# Mutating a nanobody against GrlA

The target was the probable monothiol glutaredoxin GrlA from Legionella pneumophila subsp. pneumophila.

Target sequence: MLYMKGTPKMPQCGFSARAVQCIEACGVDFAYVDILANPDIRQVLPQFSDWPTFPQLYVKGELIGGSDIIAEMFQQGELEPMLRDAVAA

Starting nanobody, numbered sequentially along the chain: QVQLVESGGGLVQAGGSLRLSCAASGSISSFDREGWYRQAPGKQRELVATILRGGTTFYADSVKGRFTISRDNAKNTVYLQMNSLKPEDTAVYYCRHVDIAGGRPESYWGQGTQVTVSS

Structure prediction before any mutation:
Amino acid sequence: MLYMKGTPKMPQCGFSARAVQCIEACGVDFAYVDILANPDIRQVLPQFSDWPTFPQLYVKGELIGGSDIIAEMFQQGELEPMLRDAVAA
Amino acid sequence: QVQLVESGGGLVQAGGSLRLSCAASGSISSFDREGWYRQAPGKQRELVATILRGGTTFYADSVKGRFTISRDNAKNTVYLQMNSLKPEDTAVYYCRHVDIAGGRPESYWGQGTQVTVSS
């Protein structure tokens, strides 16, 4: 689950756009929430997760990180196996 | 800052087991993401297993069901239990520690431990 500004087709910030690009390059389907369309989630999620910014990627119910973490995991070749393992479960 | 020392590698027959350890020392602020990677000669380094801060685990398809990653936070140590070993598991195994407490990933690698699986 990716919590982002906008949608994968129409990201509304550069950080969300980069996160979508990395995840889409893995070729694994993913669910998303546009937090601009869900202002209650936008207000609550940073306090709940102790992560102050968007995007936020969750896999198997655990927070992975934001745009910089997603990009680092993509560059290291860790992102695709993680996403595939989560879908195969 | 953070130093990682792998141990437990060696020569083992196919079908056998090994347990790798990765002891972390130094200025450890958090255990956010730890993992094992491997690299066979002439091949690219590949992910084997990852464990997250909350204990959620992920595995490469090639090792799923045979390998188990675990962590002992009191000992600052990450383990890889490798069962039903195959010759294709032969590689240098590296542990990796990722710290994201500052919002930016800081990555540390061990020197590697050789695992050789004979037929």

All structures and mutation effects described here were computed by a predictive model, and none was measured.

## L52N

The first mutant put asparagine in place of the nanobody's CDR2 residue L52, which lay against the target's strand residues E62 and I64. In summary, predicted binding went sharply downward, and the starting design was kept.

The model could not place the mutant reliably on the target, so its contacts were unknown. Asparagine is close to leucine in size but polar, which suggested that the site needed a nonpolar surface.

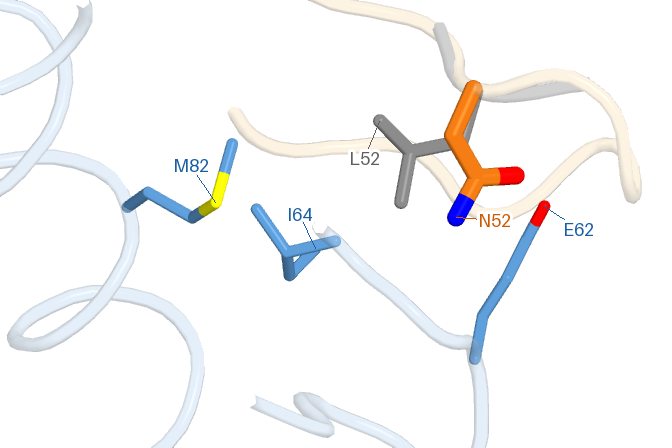
L52N laid onto the earlier pose near target E62, I64 and M82, with the old side chain gray, the new one orange and target residues blue. Here and below, any dashes link polar atoms that lie close in one sampled model; the description keeps to bonds found in a majority of the models.

## L52D

The same leucine, resting on target E62 and I64, was next changed to aspartate. Engineered into the starting design, L52D was predicted to loosen binding greatly and was dropped.

Again, no dependable pose emerged. A negative charge beside target E62 could have been repulsive, but neutral asparagine had also fared badly, so losing the nonpolar side chain was the simpler explanation.

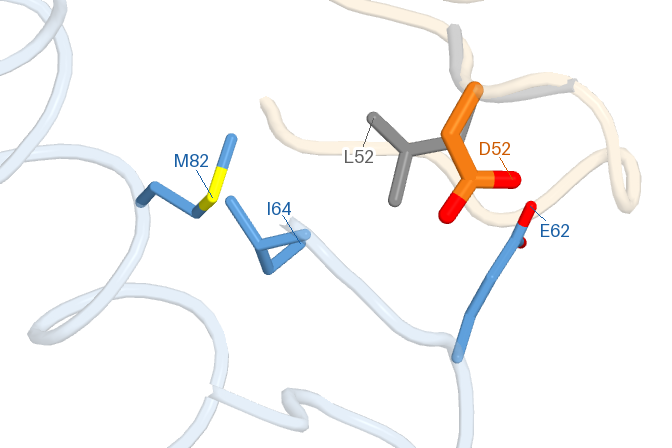
L52D laid onto the earlier pose near target E62, I64 and M82.

## I100Y

Consider I100Y, in the nanobody's CDR3, where isoleucine touched W51 in a target loop and I69 in a target helix. It made little difference to predicted binding, and the starting design stayed.

Tyrosine reached the same target residues, while nanobody L52 lost touch with target I64. This hydrophobic patch apparently accommodated the larger side chain without rewarding it.

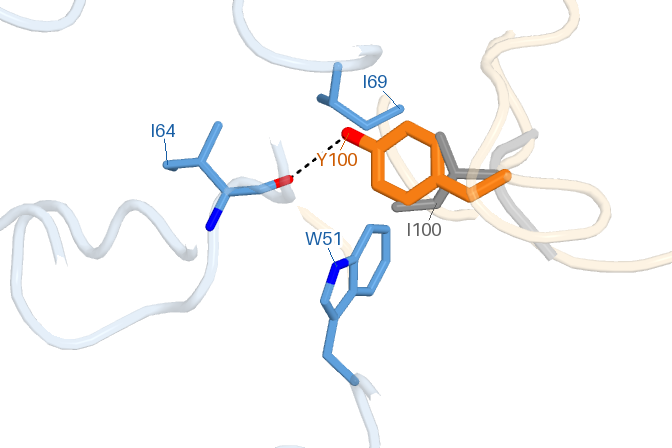
I100Y with target W51, I64 and I69.

## G102D

This mutant introduced aspartate at the nanobody's CDR3 residue G102, which had no lasting contact with the target. The model suggested that recognition was essentially unaffected, and the mutation was not carried forward.

The aspartate found no steady partner either, although the backbone hydrogen bond between nanobody R53 and target E62 disappeared. With nothing to pair with, the added charge probably mattered little.

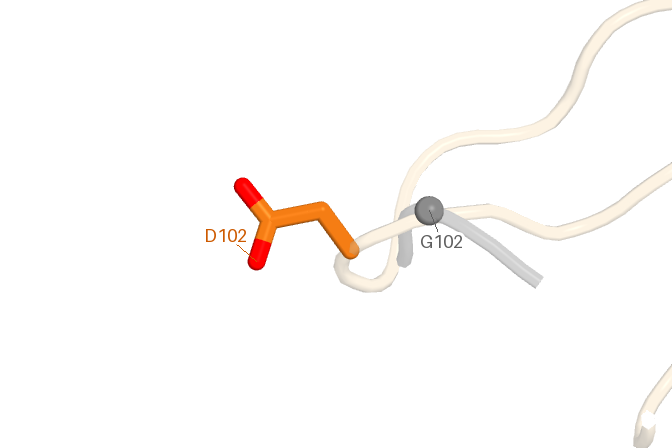
G102D, with no target residue near enough to be drawn.

## I100F

Phenylalanine then replaced nanobody I100, the isoleucine lying against target W51 and I69. The computed verdict was a loss relative to the starting design, so isoleucine remained.

The ring met both of those target residues. Elsewhere, nanobody T50 gained contact with target M82, and nanobody R96 stopped resting on target Q76. Phenylalanine differs from the tolerated tyrosine only by lacking a hydroxyl, so bulk alone was an unlikely cause, and the contacts did not explain the difference.

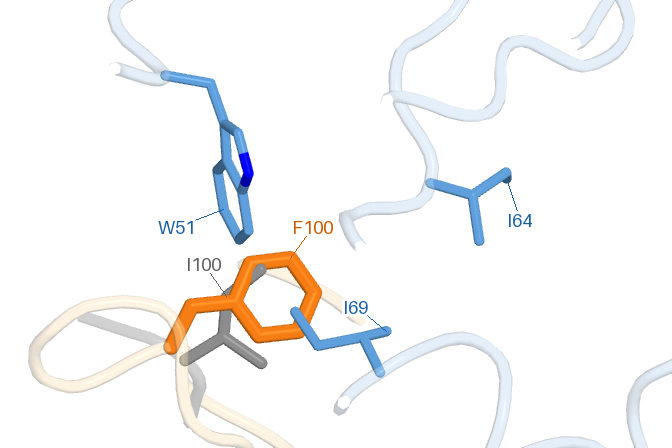
I100F with target W51, I64 and I69.

## Y59G

This mutation removed the side chain of the nanobody's CDR2 residue Y59, which only grazed the target's helical residues P81 and D85. The mutant was expected to bind more tightly than the starting design, and it became the best design so far.

Glycine merely brushed target P81, but its surroundings shifted. Nanobody F58 gained contact with target E78 and P81, and nanobody Y37 settled against E78. Meanwhile, nanobody T56 stopped leaning on target K60 and E62 and lost its backbone hydrogen bond to E62. The benefit was probably indirect, with glycine's flexibility letting the neighboring phenylalanine sit better on the helix.

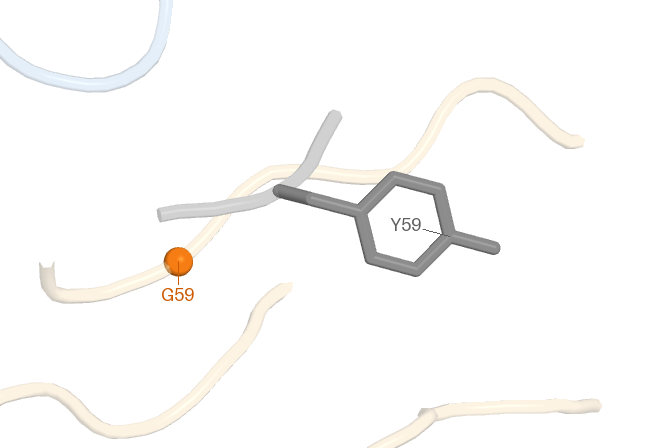
Y59G, with no target residue near enough to be drawn.

## L52S

In the design carrying Y59G, nanobody L52 still touched target E62, and here it became serine. In short, the predicted direction of binding was steeply downward, and leucine was retained.

The model found no trustworthy placement for this mutant. Serine, asparagine and aspartate differ in size and charge, but all are polar. Their shared result suggested that leucine's hydrocarbon, covering part of the target strand, helped seat the nanobody.

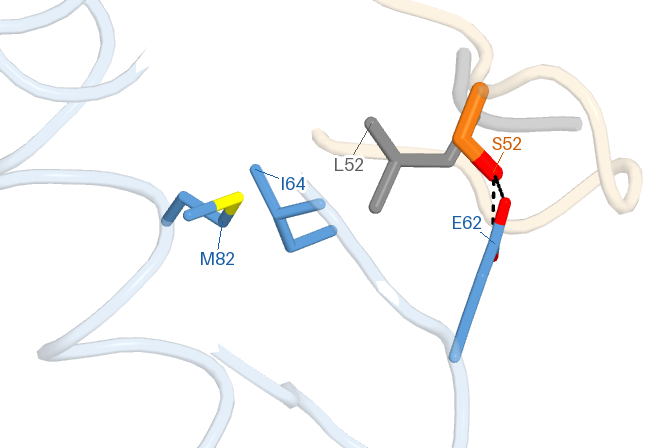
L52S with target E62, I64 and M82.

## P105L

The nanobody's CDR3 residue P105, which sat against D68, I69 and E72 on a target helix, was changed to leucine. Built into the best design so far, P105L loosened predicted binding and was set aside.

Leucine kept the contacts with target I69 and E72 but not with D68. Proline's compact ring may have fitted the helix surface better, and its restricted backbone may have helped hold CDR3 in shape.

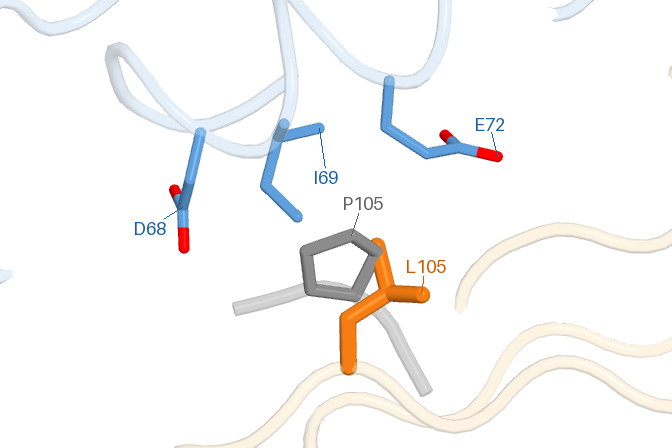
P105L with target D68, I69 and E72.

## G54P

Next came G54P in the nanobody's CDR2, where glycine made a backbone hydrogen bond to target E62. It hurt predicted binding compared with the best design so far and was not kept.

Proline touched target E62 but made no hydrogen bond. Nanobody R53 also lost its backbone bond to E62, and nanobody L52 lost contact with that residue. Proline has no backbone NH to donate and restricts loop geometry, so it probably disrupted the way CDR2 held the glutamate.

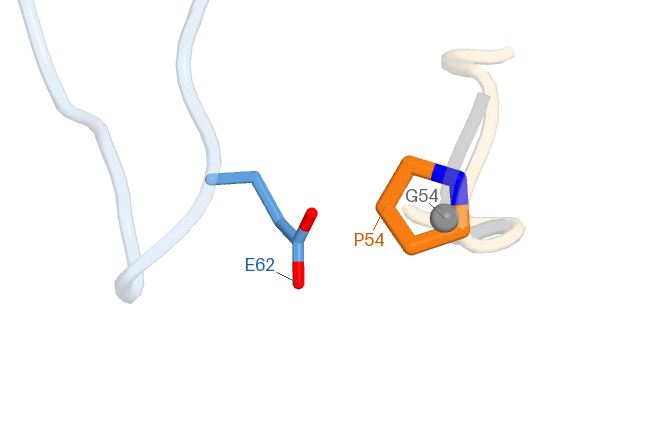
G54P with target E62.

## G54S

Serine was then tried at nanobody G54, the glycine whose backbone bonded to target E62. The model suggested enhanced recognition, and the mutant, carrying Y59G+G54S, became the best design so far.

Serine preserved the backbone bond and added a side-chain hydrogen bond to the same glutamate, although nanobody Y37 no longer lay against target E78. A small hydroxyl is a good partner for a carboxylate. Unlike proline, serine offered it while keeping the backbone NH, which likely explained the gain.

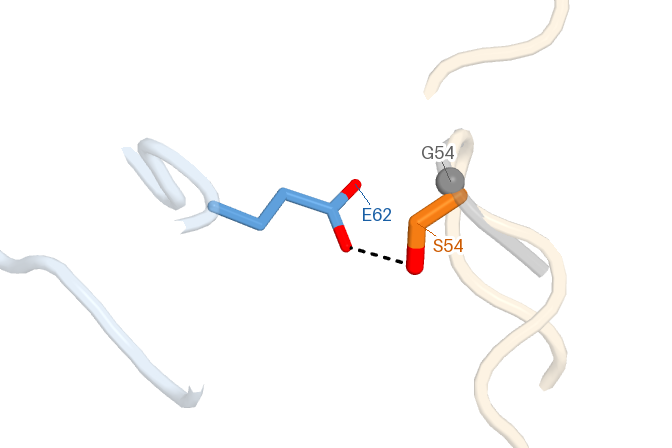
G54S with target E62.

## F58N

This mutant placed asparagine at the nanobody's CDR2 residue F58, whose ring spread across target E78, P81, M82 and D85. The computed verdict was a large loss against the best design so far, and phenylalanine stayed.

Asparagine retained only the contact with target M82, and nanobody T50 lost its hydrogen bond to target E78. Nanobody Y37 regained contact with E78 and nanobody K64 formed a salt bridge with target D85, but these did not compensate. The small polar side chain probably left too much of the helix uncovered.

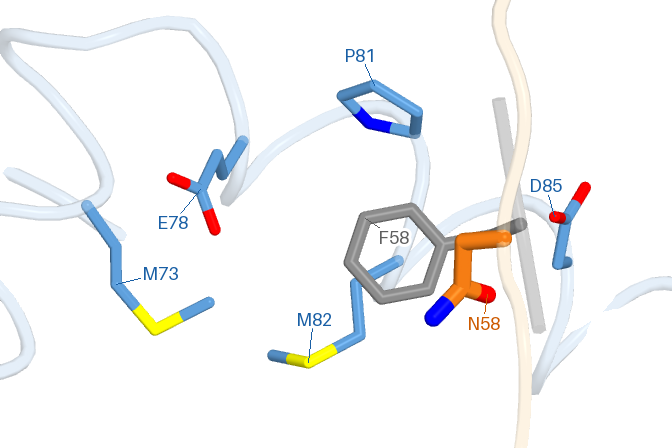
F58N with target M73, E78, P81, M82 and D85.

## G103P

Proline replaced the nanobody's CDR3 residue G103, which made only glancing contact with target W51, D68 and I69. One would have expected weaker binding from this mutant than from the best design so far, and it was discarded.

The proline had no steady target contact, and nearby nanobody P105 came away from target D68 and E72. Stiffening the backbone here may have bent CDR3 away from the helix.

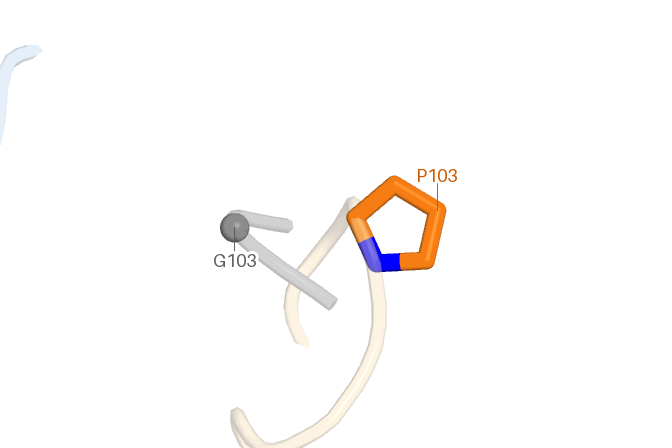
G103P, with the earlier nanobody laid onto the new pose and no target residue near enough to be drawn.

## G103Y

Nanobody G103, lightly brushing target W51, D68 and I69, was also changed to tyrosine. In summary, predicted binding moved upward, and Y59G+G54S+G103Y became the best design so far.

Tyrosine lay against the target's loop residues W51 and P52. Aromatic rings pair well with both tryptophan and proline, so it probably claimed surface that glycine could not cover. It also did so without the backbone restriction that proline had imposed.

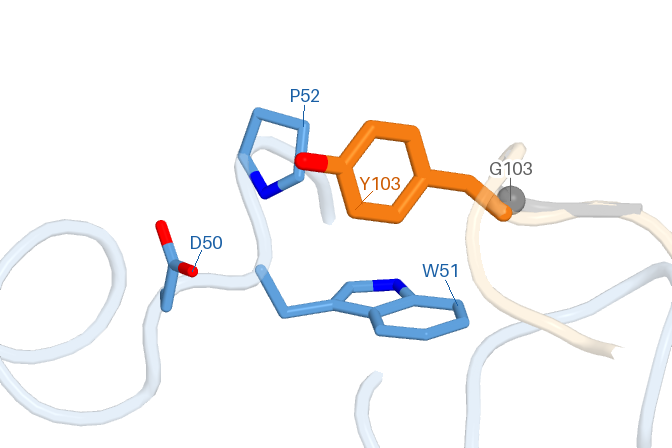
G103Y with target D50, W51 and P52.

## I100K

Lysine was substituted for nanobody I100, which still rested on target W51 and I69. Introduced into the best design so far, I100K was predicted to weaken binding and was dropped.

Lysine touched target W51 but no longer I69. In CDR2, nanobody L52 lost contact with target E62, and nanobody R53 and S54 lost their backbone bonds to it. A hydrogen bond from nanobody T56 to E62 and a salt bridge from nanobody K64 to target D85 appeared. The charged side chain probably suited the hydrophobic patch poorly, although the phenylalanine mutant had shown that being nonpolar was not sufficient.

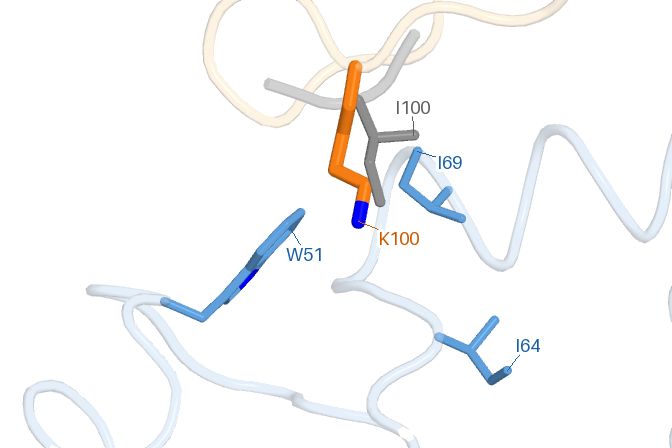
I100K with target W51, I64 and I69.

## F58M

Now take F58M, which put methionine in place of the nanobody ring covering target E78, P81, M82 and D85. It badly hurt predicted binding relative to the best design so far, which was retained.

Like asparagine, methionine reached only target M82, and nanobody L47 lost contact with target P81. Because methionine is nonpolar, hydrophobicity alone did not seem enough. The broad, flat shape of phenylalanine was probably what mattered.

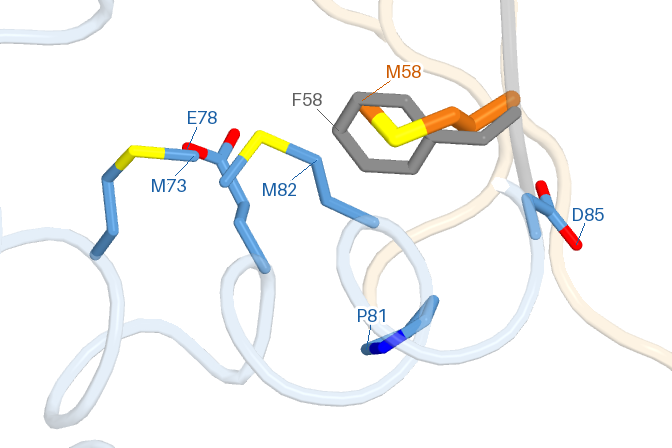
F58M with target M73, E78, P81, M82 and D85.

## R33S

Serine replaced the nanobody's CDR1 residue R33, which formed salt bridges with target E72 and E78 and lay against target M73. The model suggested that recognition was severely hindered, so arginine was kept.

No reliable pose was found for the mutant. Serine has neither the charge nor the reach to bridge these glutamates, so the mutation probably removed a central anchor.

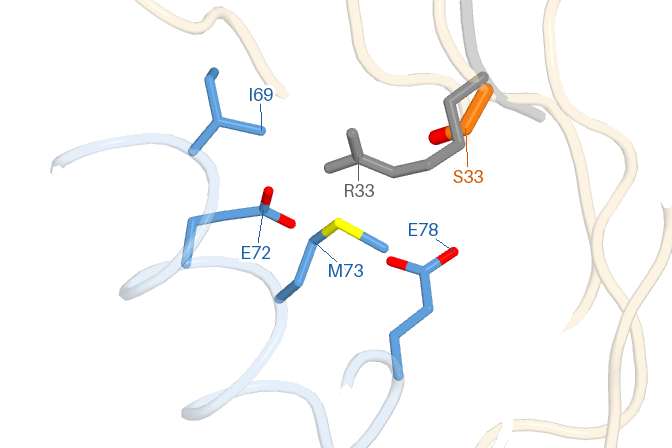
R33S laid onto the earlier pose near target I69, E72, M73 and E78.

## The resulting design

The best design overall carried G54S+Y59G+G103Y. It was predicted to bind far better than the starting nanobody, with a confidently modelled interface.

Final sequence: QVQLVESGGGLVQAGGSLRLSCAASGSISSFDREGWYRQAPGKQRELVATILRSGTTFGADSVKGRFTISRDNAKNTVYLQMNSLKPEDTAVYYCRHVDIAGYRPESYWGQGTQVTVSS

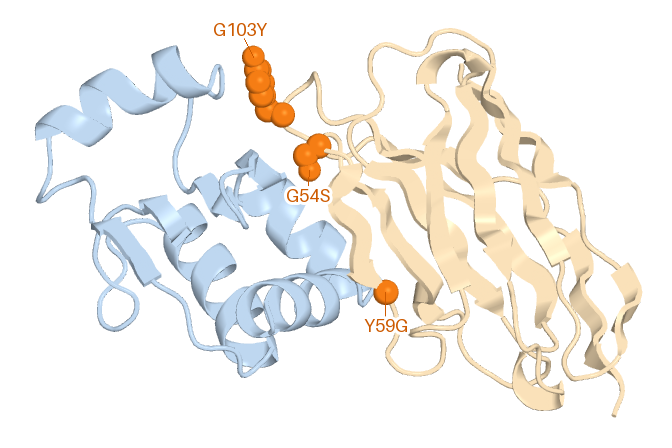
The whole final complex, with the target pale blue, the nanobody pale orange and the side chains that differ from the start as orange spheres.

## What GrlA wanted from a binder

The predictions favored long, positively charged side chains facing target E72 and E78, supplied by nanobody R33 and R96. Only R33 was mutated, and serine could not stand in for it. Nanobody Y37 and T50, also untested, added hydrogen bonds to E78.

Over target E78, P81, M82 and D85, the model preferred phenylalanine at nanobody position 58 to a polar or flexible side chain, with glycine beside it at 59. At target E62, it favored leucine at nanobody position 52, backbone hydrogen bonds from 53 and 54, and a serine hydroxyl at 54.

In CDR3, the predictions favored tyrosine at 103 against target W51 and P52, and proline at 105 against the helix bearing D68, I69 and E72. Isoleucine or tyrosine suited position 100, over target W51 and I69.

They argued most strongly against small polar residues at nanobody positions 33 and 52 and against losing the ring at 58. Proline at 54 or 103, phenylalanine or lysine at 100, and leucine at 105 were also disfavored.